Interviewer: Which surface of the target, a Streptomyces protein of peptidase inhibitor family I36, does this nanobody cover? Here are the two chains.

Target: MRSAYSWAVAAASIAATALTAAPAAPAESAARSFERCPAGHFCLFDGYDGSGLMASFRQGSPNLAGQSMDNRASSLAHNVPDTVWCVYEGRNYTGDYFRVYPGAAGPLSELDNAISSVRRGECSP

Starting nanobody: QLQLVESGGGLVQAGGSMRLSCAASGTISRYLVGWHRQAPGKQRELVARILLFFTYYDDSVKGRFTISRDNTKNTVYLQMNSLKVEDTAVYYCAASFSKDILGPRGPFDYWGQGTQVTVSS

Here is the predicted structure of the unmutated complex.
């Protein structure tokens, strides 16, 4: 199980061709879809299993269109310790909402393509 | 009032499998639903819960039990595999309008009557 060959192969691209680097940096984190959500972040994904486009947040967004995720999120990962996050069906923290506790990762189900804003902290009106 | 009816309990040999069903009298698609159990002489404890498709399992059942929901039948299931004698208990279905994904373990507002599960060695 300690096969690091995939990483070594990636390292072979040392060709420092980082100079041609598109903003495709997440390639090395693709081994596990939800695991690419950075520590201290709340993440939304347009795939059901943490795949596809990822938007990550430290504080939230009143309008997910700014992250190309408005009404597109199909899964989430909550990698922020000790902090509740809120996902809302309306923009600007309006509409129906759900509280997401630390460690949650999974598909949104009935909230699929329905989330328009998210924020850290209390889920108040 | 939402009503919950458990079924599927019975006697099973250790190592066996059993599926419990919790049929609801109305739509439960946004309810927090939990399976609880109470063994003789013990307090009732949460075994598993589901809200939307987010699940939680007690460590004693993780990897052996699976909670799932079928919204077209207004039913929540508990698939129990690799059963042990210590899984013997009355199993209760409970529900709440909680909005807490992976949040506190209760309280629950609606309770079923329970179904007995007995695991023999």
């Amino acid at each position: 199980m300690r096969s690091a060959y995939s990483w070594a192969v990636a390292a072979a691209s040392i060709a420092a061709t980082a100079l041609t680097a598109a903003p495709a940096a997440p390639a090395e984190s693709a081994a596990r879809s939800f695991e690419r959500c950075p520590a201290g972040h709340f993440c939304l994904f347009d795939g059901y299993d943490g795949s596809g486009l990822m938007a990550s947040f430290r504080q939230g967004s009143p309008n997910l269109a700014g992250q190309s995720m408005d009404n597109r999120a199909s899964s989430l990962a909550h990698n922020v310790p000790d902090t509740v996050w809120c996902v809302y069906e309306g923009r600007n923290y309006t509409g129906d909402y759900f509280r997401v506790y630390p460690g949650a990762a999974g598909p949104l189900s009935e909230l699929d393509n329905a989330i328009s804003s998210v924020r850290r902290g209390e889920c108040s009106p | 009032q939402l009503q919950l009816v458990e079924s599927g309990g019975g006697l099973v040999q250790a190592g066996g499998s059993m599926r419990l069903s919790c049929a609801a009298s109305g739509t439960i698609s946004r309810y927090l639903v939990g399976w609880h159990r109470q063994a003789p002489g013990k307090q009732r404890e949460l075994v598993a819960r589901i809200l939307l498709f987010f699940t939680y399992y007690d460590d004693s059942v993780k990897g052996r039990f699976t909670i799932s929901r079928d919204n077209t039948k207004n039913t929540v299931y508990l698939q129990m595999n690799s059963l042990k004698v210590e899984d013997t208990a009355v199993y209760y279905c409970a529900a709440s309008f909680s909005k807490d994904i992976l949040g506190p373990r209760g309280p629950f507002d609606y309770w079923g009557q329970g179904t007995q599960v007995t695991v023999s060695s």

Designer: Mostly the strands and loops from target Asp96 to Leu111. The nanobody's CDR3 pairs with the strand around target Arg99, CDR2 lies across target Phe98 and the stretch around Pro107, and CDR1 and the framework reach acidic loop residues. Numbering runs sequentially along each chain, without an antibody scheme. All structures and outcomes here are computed predictions, with no laboratory measurement behind them.

Interviewer: Each variant is compared with the best design so far, the reference. How does p.Ile101Phe compare with the start?

Designer: It is a poorer predicted binder. Ile101 in CDR3 makes backbone hydrogen bonds with target Arg99 and Tyr101, while resting against target Phe98 and Val100. The variant cannot be placed reliably on the target, so its contacts are unknown. The larger ring may fit badly between the closely paired backbones.

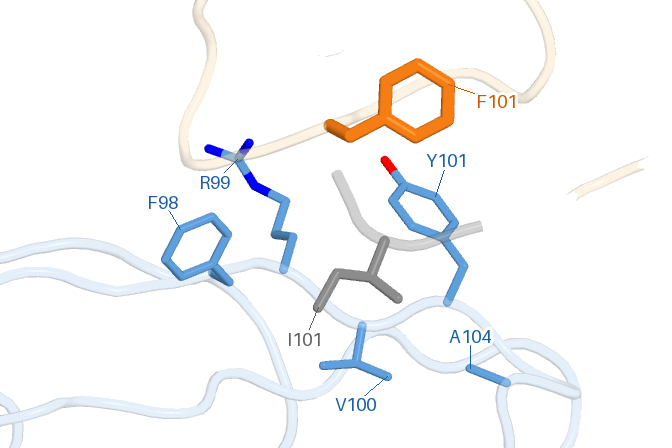
Binder p.Ile101Phe is overlaid on the reference pose near target Phe98 to Tyr101, with the old side chain gray, the new one orange and target residues blue. Each close-up shows one of several predicted models, with close polar atoms joined by dashes; a bond that most other predictions lack is treated as absent in the text.

Interviewer: What about p.Phe53Gln, in CDR2?

Designer: Predicted binding is improved, and this becomes the reference. Glutamine touches target Pro107 and Ser109, just as phenylalanine does, and binder Ser29 gains a contact with target Glu110. A flexible, polar side chain may sit more easily here than a bulky ring.

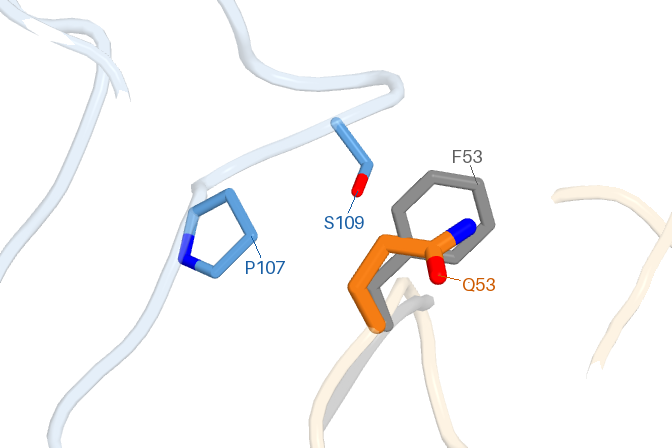
Binder p.Phe53Gln is shown beside target Pro107 and Ser109.

Interviewer: And p.Gln53Gly, at the same position?

Designer: The modelled interaction gets much stronger, so glycine is carried forward. Where glutamine simply lies against target Pro107 and Ser109, the glycine backbone hydrogen-bonds to the backbone of Pro107 and to Ser109. Having no side chain probably lets the loop approach closely enough to form these bonds.

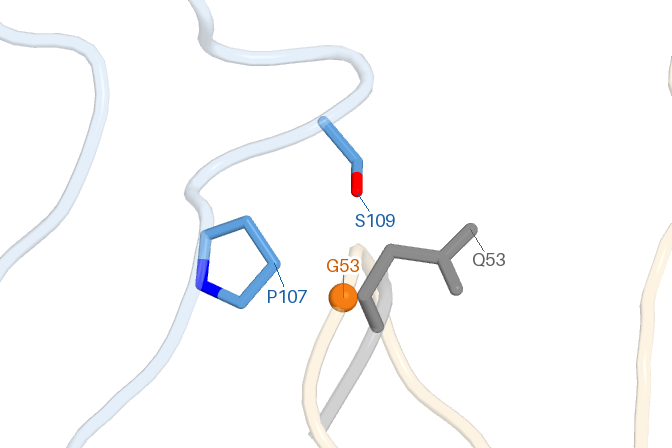
Binder p.Gln53Gly appears with target Pro107 and Ser109.

Interviewer: How does p.Gly103Pro fare in CDR3?

Designer: It scores below the reference. Binder Gly103 only grazes target Tyr101. Proline makes fuller contact with that tyrosine, but the neighbouring binder Pro104 loses its own, an exchange that may explain the cost.

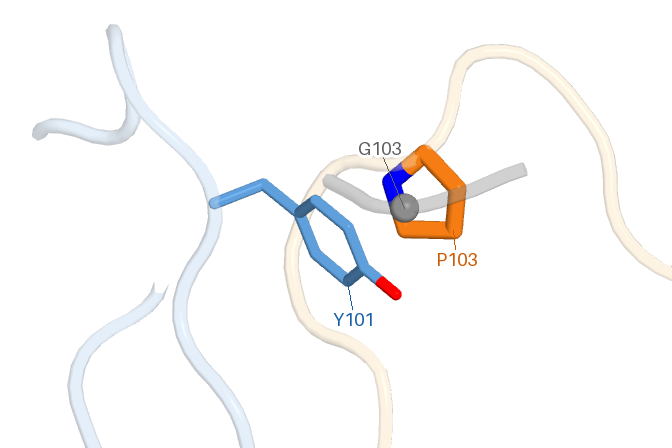
Binder p.Gly103Pro is drawn next to target Tyr101.

Interviewer: What happens with p.Leu52His/p.Pro104Met?

Designer: It ranks far worse. In the reference, CDR2's Leu52 sits against target Phe98, Glu110 and Leu111, and CDR3's Pro104 meets target Tyr101. The variant has no dependable pose to compare. Polar histidine may suit the leucine's largely hydrophobic surroundings poorly, but either change could be responsible.

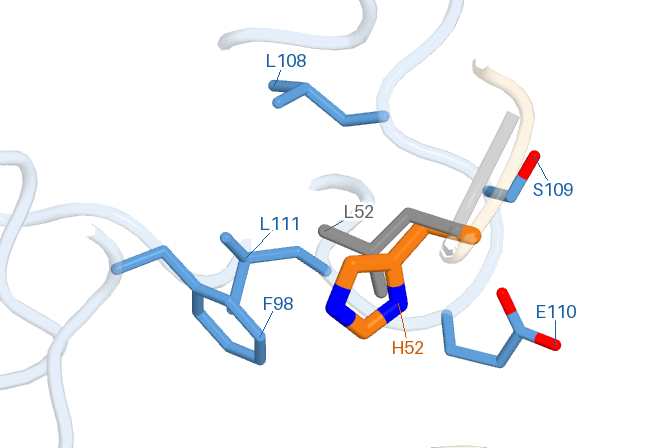
Binder p.Leu52His is overlaid on the reference pose near target Phe98 and Leu108 to Leu111.

Interviewer: And p.Ser29Arg, in CDR1?

Designer: Predicted binding is essentially unchanged, and serine stays. Both residues touch target Glu110. Arginine could in principle pair with that glutamate, but no salt bridge appears: placing opposite charges near each other does not guarantee a gain.

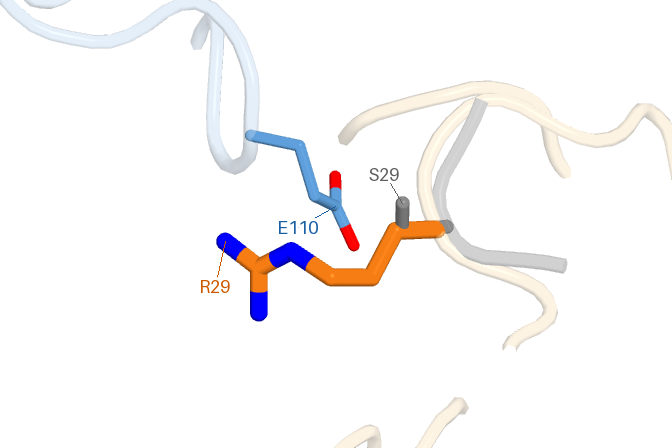
Binder p.Ser29Arg is shown with target Glu110.

Interviewer: What does p.Leu102Ile do?

Designer: It weakens the modelled interaction. Leu102 in CDR3 contacts target Gly103 and Ala104, whereas isoleucine reaches only Ala104. The two side chains are the same size, so shape is the likely cause, with isoleucine branching closer to the backbone.

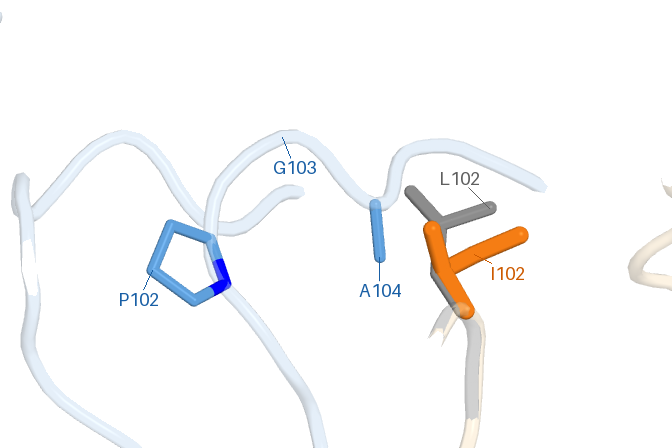
Binder p.Leu102Ile appears beside target Pro102, Gly103 and Ala104.

Interviewer: How about p.Phe54Leu/p.Gly103Ala?

Designer: That variant is a much poorer predicted binder. Phe54 in CDR2 spans target Leu76 and the run from Ala104 to Pro107, and leucine retains only Ala105 and Gly106. In CDR3, alanine touches target Tyr101 more fully than glycine does. Losing the ring's broad coverage is a plausible cause, though the effects of the two changes cannot be separated.

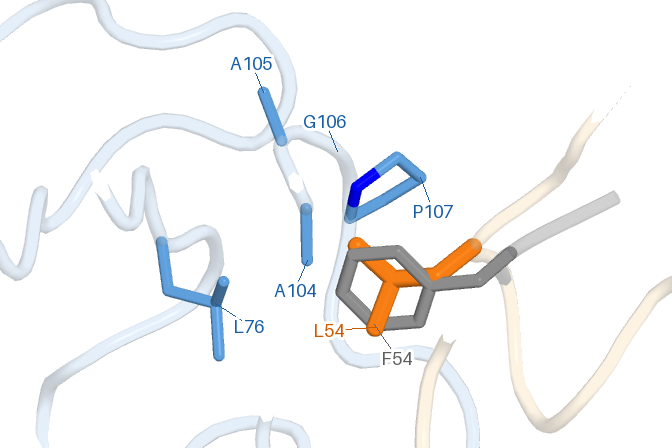
Binder p.Phe54Leu is drawn with target Leu76 and Ala104 to Pro107.

Interviewer: And the pairing p.Phe54Leu/p.Lys99Gly?

Designer: Predicted binding is greatly reduced. Lys99 in CDR3 forms a salt bridge with target Asp96, leans on Tyr97 and pairs its backbone with Arg99. Glycine offers only a backbone hydrogen bond to target Tyr97, while binder Leu54 meets target Leu76, Val100 and Gly106.

The whole pose shifts. Binder Asp100 loses its salt bridge to target Arg99 and its contact with Tyr101, and binder Ile101 leaves target Phe98. Binder Leu32 and Arg49 now reach target Tyr101, with Arg49 also hydrogen-bonding to the backbone of target Pro102, but this apparently does not compensate. Again, neither change can be blamed alone.

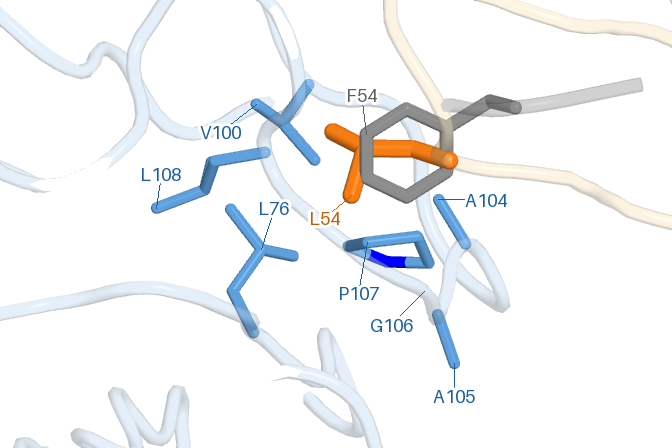
Binder p.Phe54Leu is shown among target Leu76, Val100 and Ala104 to Leu108.

Interviewer: Where does p.Gly103Ser rank?

Designer: Worse than the reference. Serine rests against target Tyr101, which glycine hardly reaches, so the contacts do not explain the drop. Perhaps this part of CDR3 favors a backbone shape that serine adopts less readily.

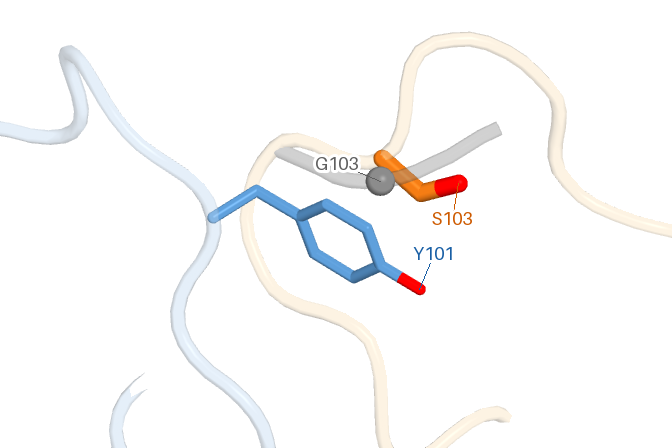
Binder p.Gly103Ser appears next to target Tyr101.

Interviewer: What about p.Leu52Met/p.Leu102Tyr?

Designer: The modelled interaction gets weaker. Methionine in CDR2 keeps the contacts with target Phe98 and Leu111 but loses Glu110. Tyrosine in CDR3 touches target Gly103 and Ala104, as leucine does. The cost could come from the lost contact, the bulkier tyrosine or both.

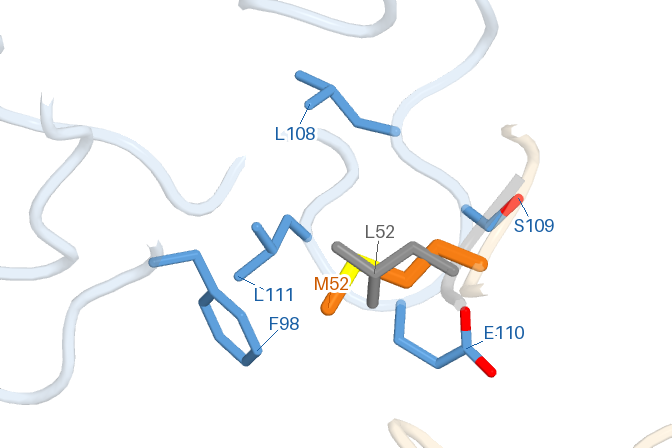
Binder p.Leu52Met is drawn with target Phe98 and Leu108 to Leu111.

Interviewer: And p.Gly103Phe?

Designer: It scores far below the reference. Phenylalanine turns glycine's marginal contact with target Tyr101 into a fuller one, but binder Pro104 no longer touches that tyrosine. The large ring may push the neighbouring part of the loop away.

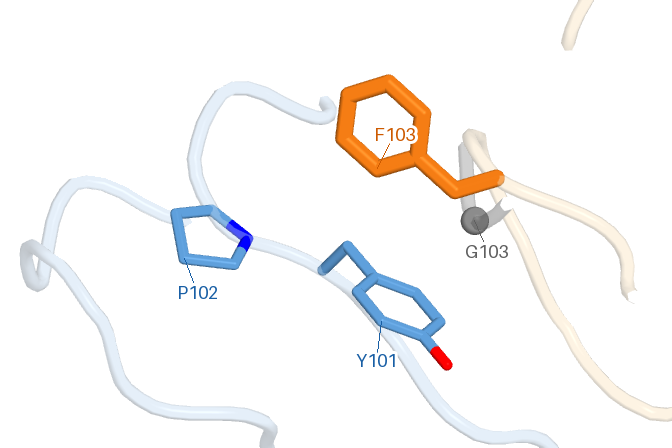
Binder p.Gly103Phe is shown beside target Tyr101 and Pro102.

Interviewer: In CDR2, what is the effect of p.Gly53Ile?

Designer: Predicted binding is sharply reduced. The variant's placement is too uncertain to read contacts from. A branched side chain probably obstructs the close approach that lets the glycine backbone bond with target Pro107 and Ser109.

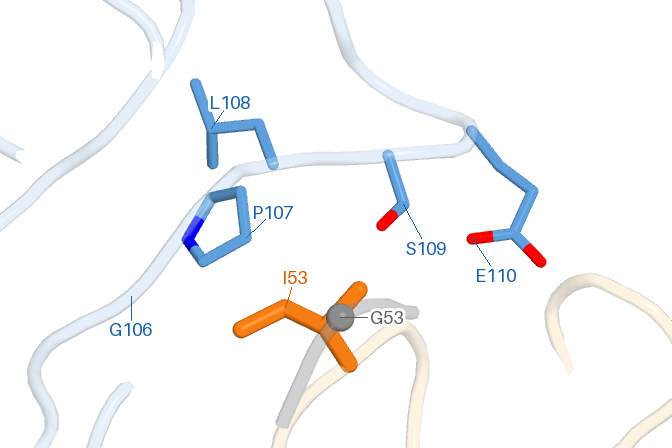
Binder p.Gly53Ile is overlaid on the reference pose near target Gly106 to Glu110.

Interviewer: How does p.Gly103Pro/p.Gly106Pro compare?

Designer: It is a better predicted binder, and both CDR3 prolines join the reference. Pro103 lies against target Tyr101, which glycine only brushes, and this time binder Pro104 keeps its contact. Binder position 106 has no consistent contact with the target as either residue.

Since p.Gly103Pro alone ranks worse on the same background, Pro106 makes the difference in this pair, perhaps by restricting the loop to a suitable shape. No variant carries Pro106 alone, so whether it needs Pro103 is unknown.

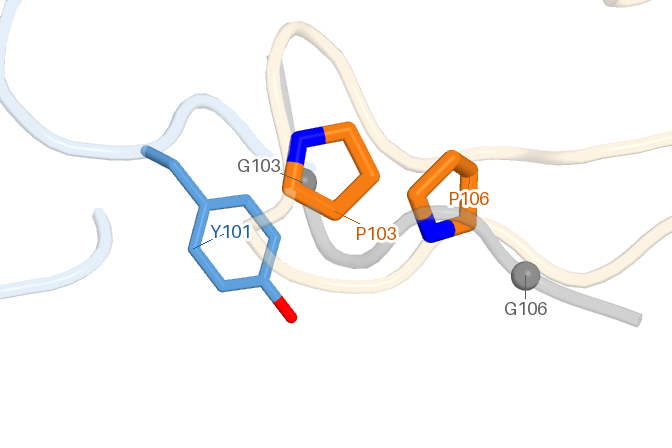
Binder p.Gly103Pro/p.Gly106Pro appears with target Tyr101.

Interviewer: What does p.Gly53Thr give?

Designer: A much weaker modelled interaction. Threonine hydrogen-bonds to the backbone of target Pro107 and touches Ser109, but glycine's backbone bonds to them are gone. Next door, binder Phe54 loses contact with target Pro107 and Leu108, suggesting that even a small side chain here disturbs its neighbour.

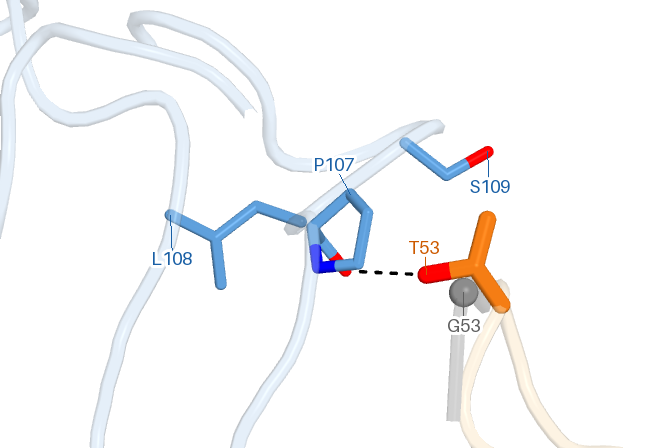
Binder p.Gly53Thr is drawn beside target Pro107, Leu108 and Ser109.

Interviewer: And p.Asp100Ser, in CDR3?

Designer: That ranks worse. Aspartate touches target Arg99 and Tyr101 and forms a salt bridge with the arginine. The shorter, uncharged serine keeps only the tyrosine contact, so the missing charge pair is the likely reason.

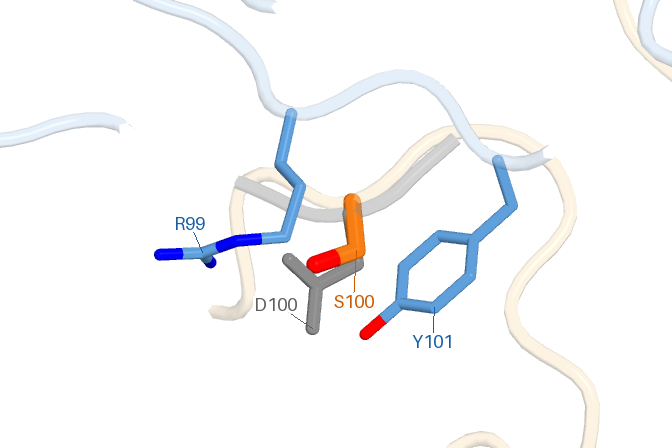
Binder p.Asp100Ser is shown with target Arg99 and Tyr101.

Interviewer: How does p.Gly53Asp fare?

Designer: It is a far poorer predicted binder. Aspartate contacts target Pro107 and Ser109 and hydrogen-bonds to the serine, but the backbone pairing with Pro107 disappears, as does binder Phe54's contact with that proline. The bond it offers seems a poor substitute for glycine's close fit.

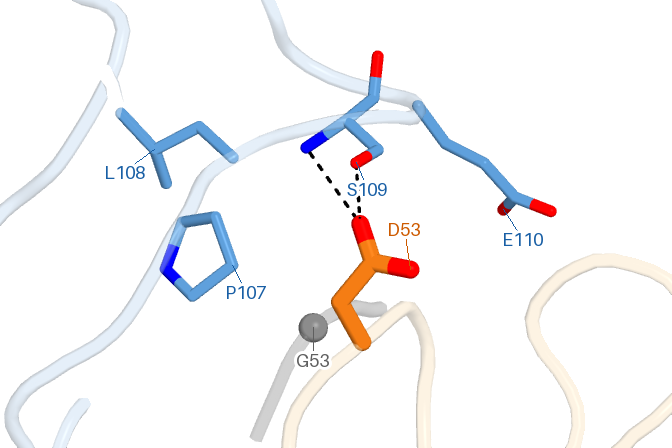
Binder p.Gly53Asp appears near target Pro107 to Glu110.

Interviewer: What about p.Tyr56Ser?

Designer: It scores above the reference and is kept. Neither tyrosine nor serine at this CDR2 position makes a lasting contact with the target, so the contacts give no explanation. An indirect effect on the loop is possible.

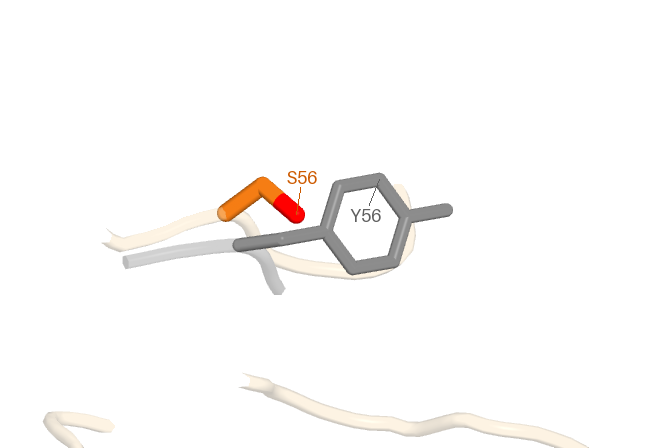
Binder p.Tyr56Ser is shown with no target residue close enough to be drawn.

Interviewer: Which design ranks best overall?

Designer: The one carrying p.Phe53Gly/p.Tyr56Ser/p.Gly103Pro/p.Gly106Pro. It is a far better predicted binder than the start, with a confidently modelled interface.

Its sequence: QLQLVESGGGLVQAGGSMRLSCAASGTISRYLVGWHRQAPGKQRELVARILLGFTSYDDSVKGRFTISRDNTKNTVYLQMNSLKVEDTAVYYCAASFSKDILPPRPPFDYWGQGTQVTVSS

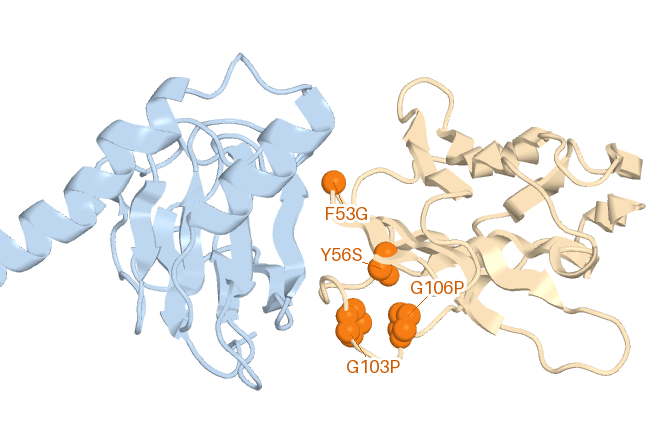
The whole final complex is shown with the target pale blue, the binder pale orange and the side chains that differ from the start as orange spheres.

Interviewer: So what does this target want from a binder?

Designer: The predictions favor backbone pairing in two places, flanked by well-fitting hydrophobic side chains. In CDR2, that means Gly53 against target Pro107 and Ser109, where phenylalanine, glutamine, isoleucine, threonine and aspartate all rank far worse. On either side, binder Leu52 covers target Phe98 and Leu111, and binder Phe54 covers target Leu76 and Ala104 to Leu108, though the case for keeping these two rests on paired changes.

In CDR3, they favor Ile101 along the target strand, Leu102 beside it and an acidic Asp100 facing target Arg99. Binder Lys99, paired with target Asp96, and binder Pro104, against target Tyr101, also look worth keeping, again judging from paired changes. Binder Arg30 forms salt bridges with target Glu89 and Asp96, and binder Arg69 and Asn71 engage target Glu110, although no variant probes them.

Away from direct contact, the predictions prefer serine to tyrosine at binder position 56, and they favor binder Pro106 together with Pro103. They argue against a side chain at binder position 53, phenylalanine at 101, removing the charge at 100, and replacing binder Gly103 on its own merely to gain more contact.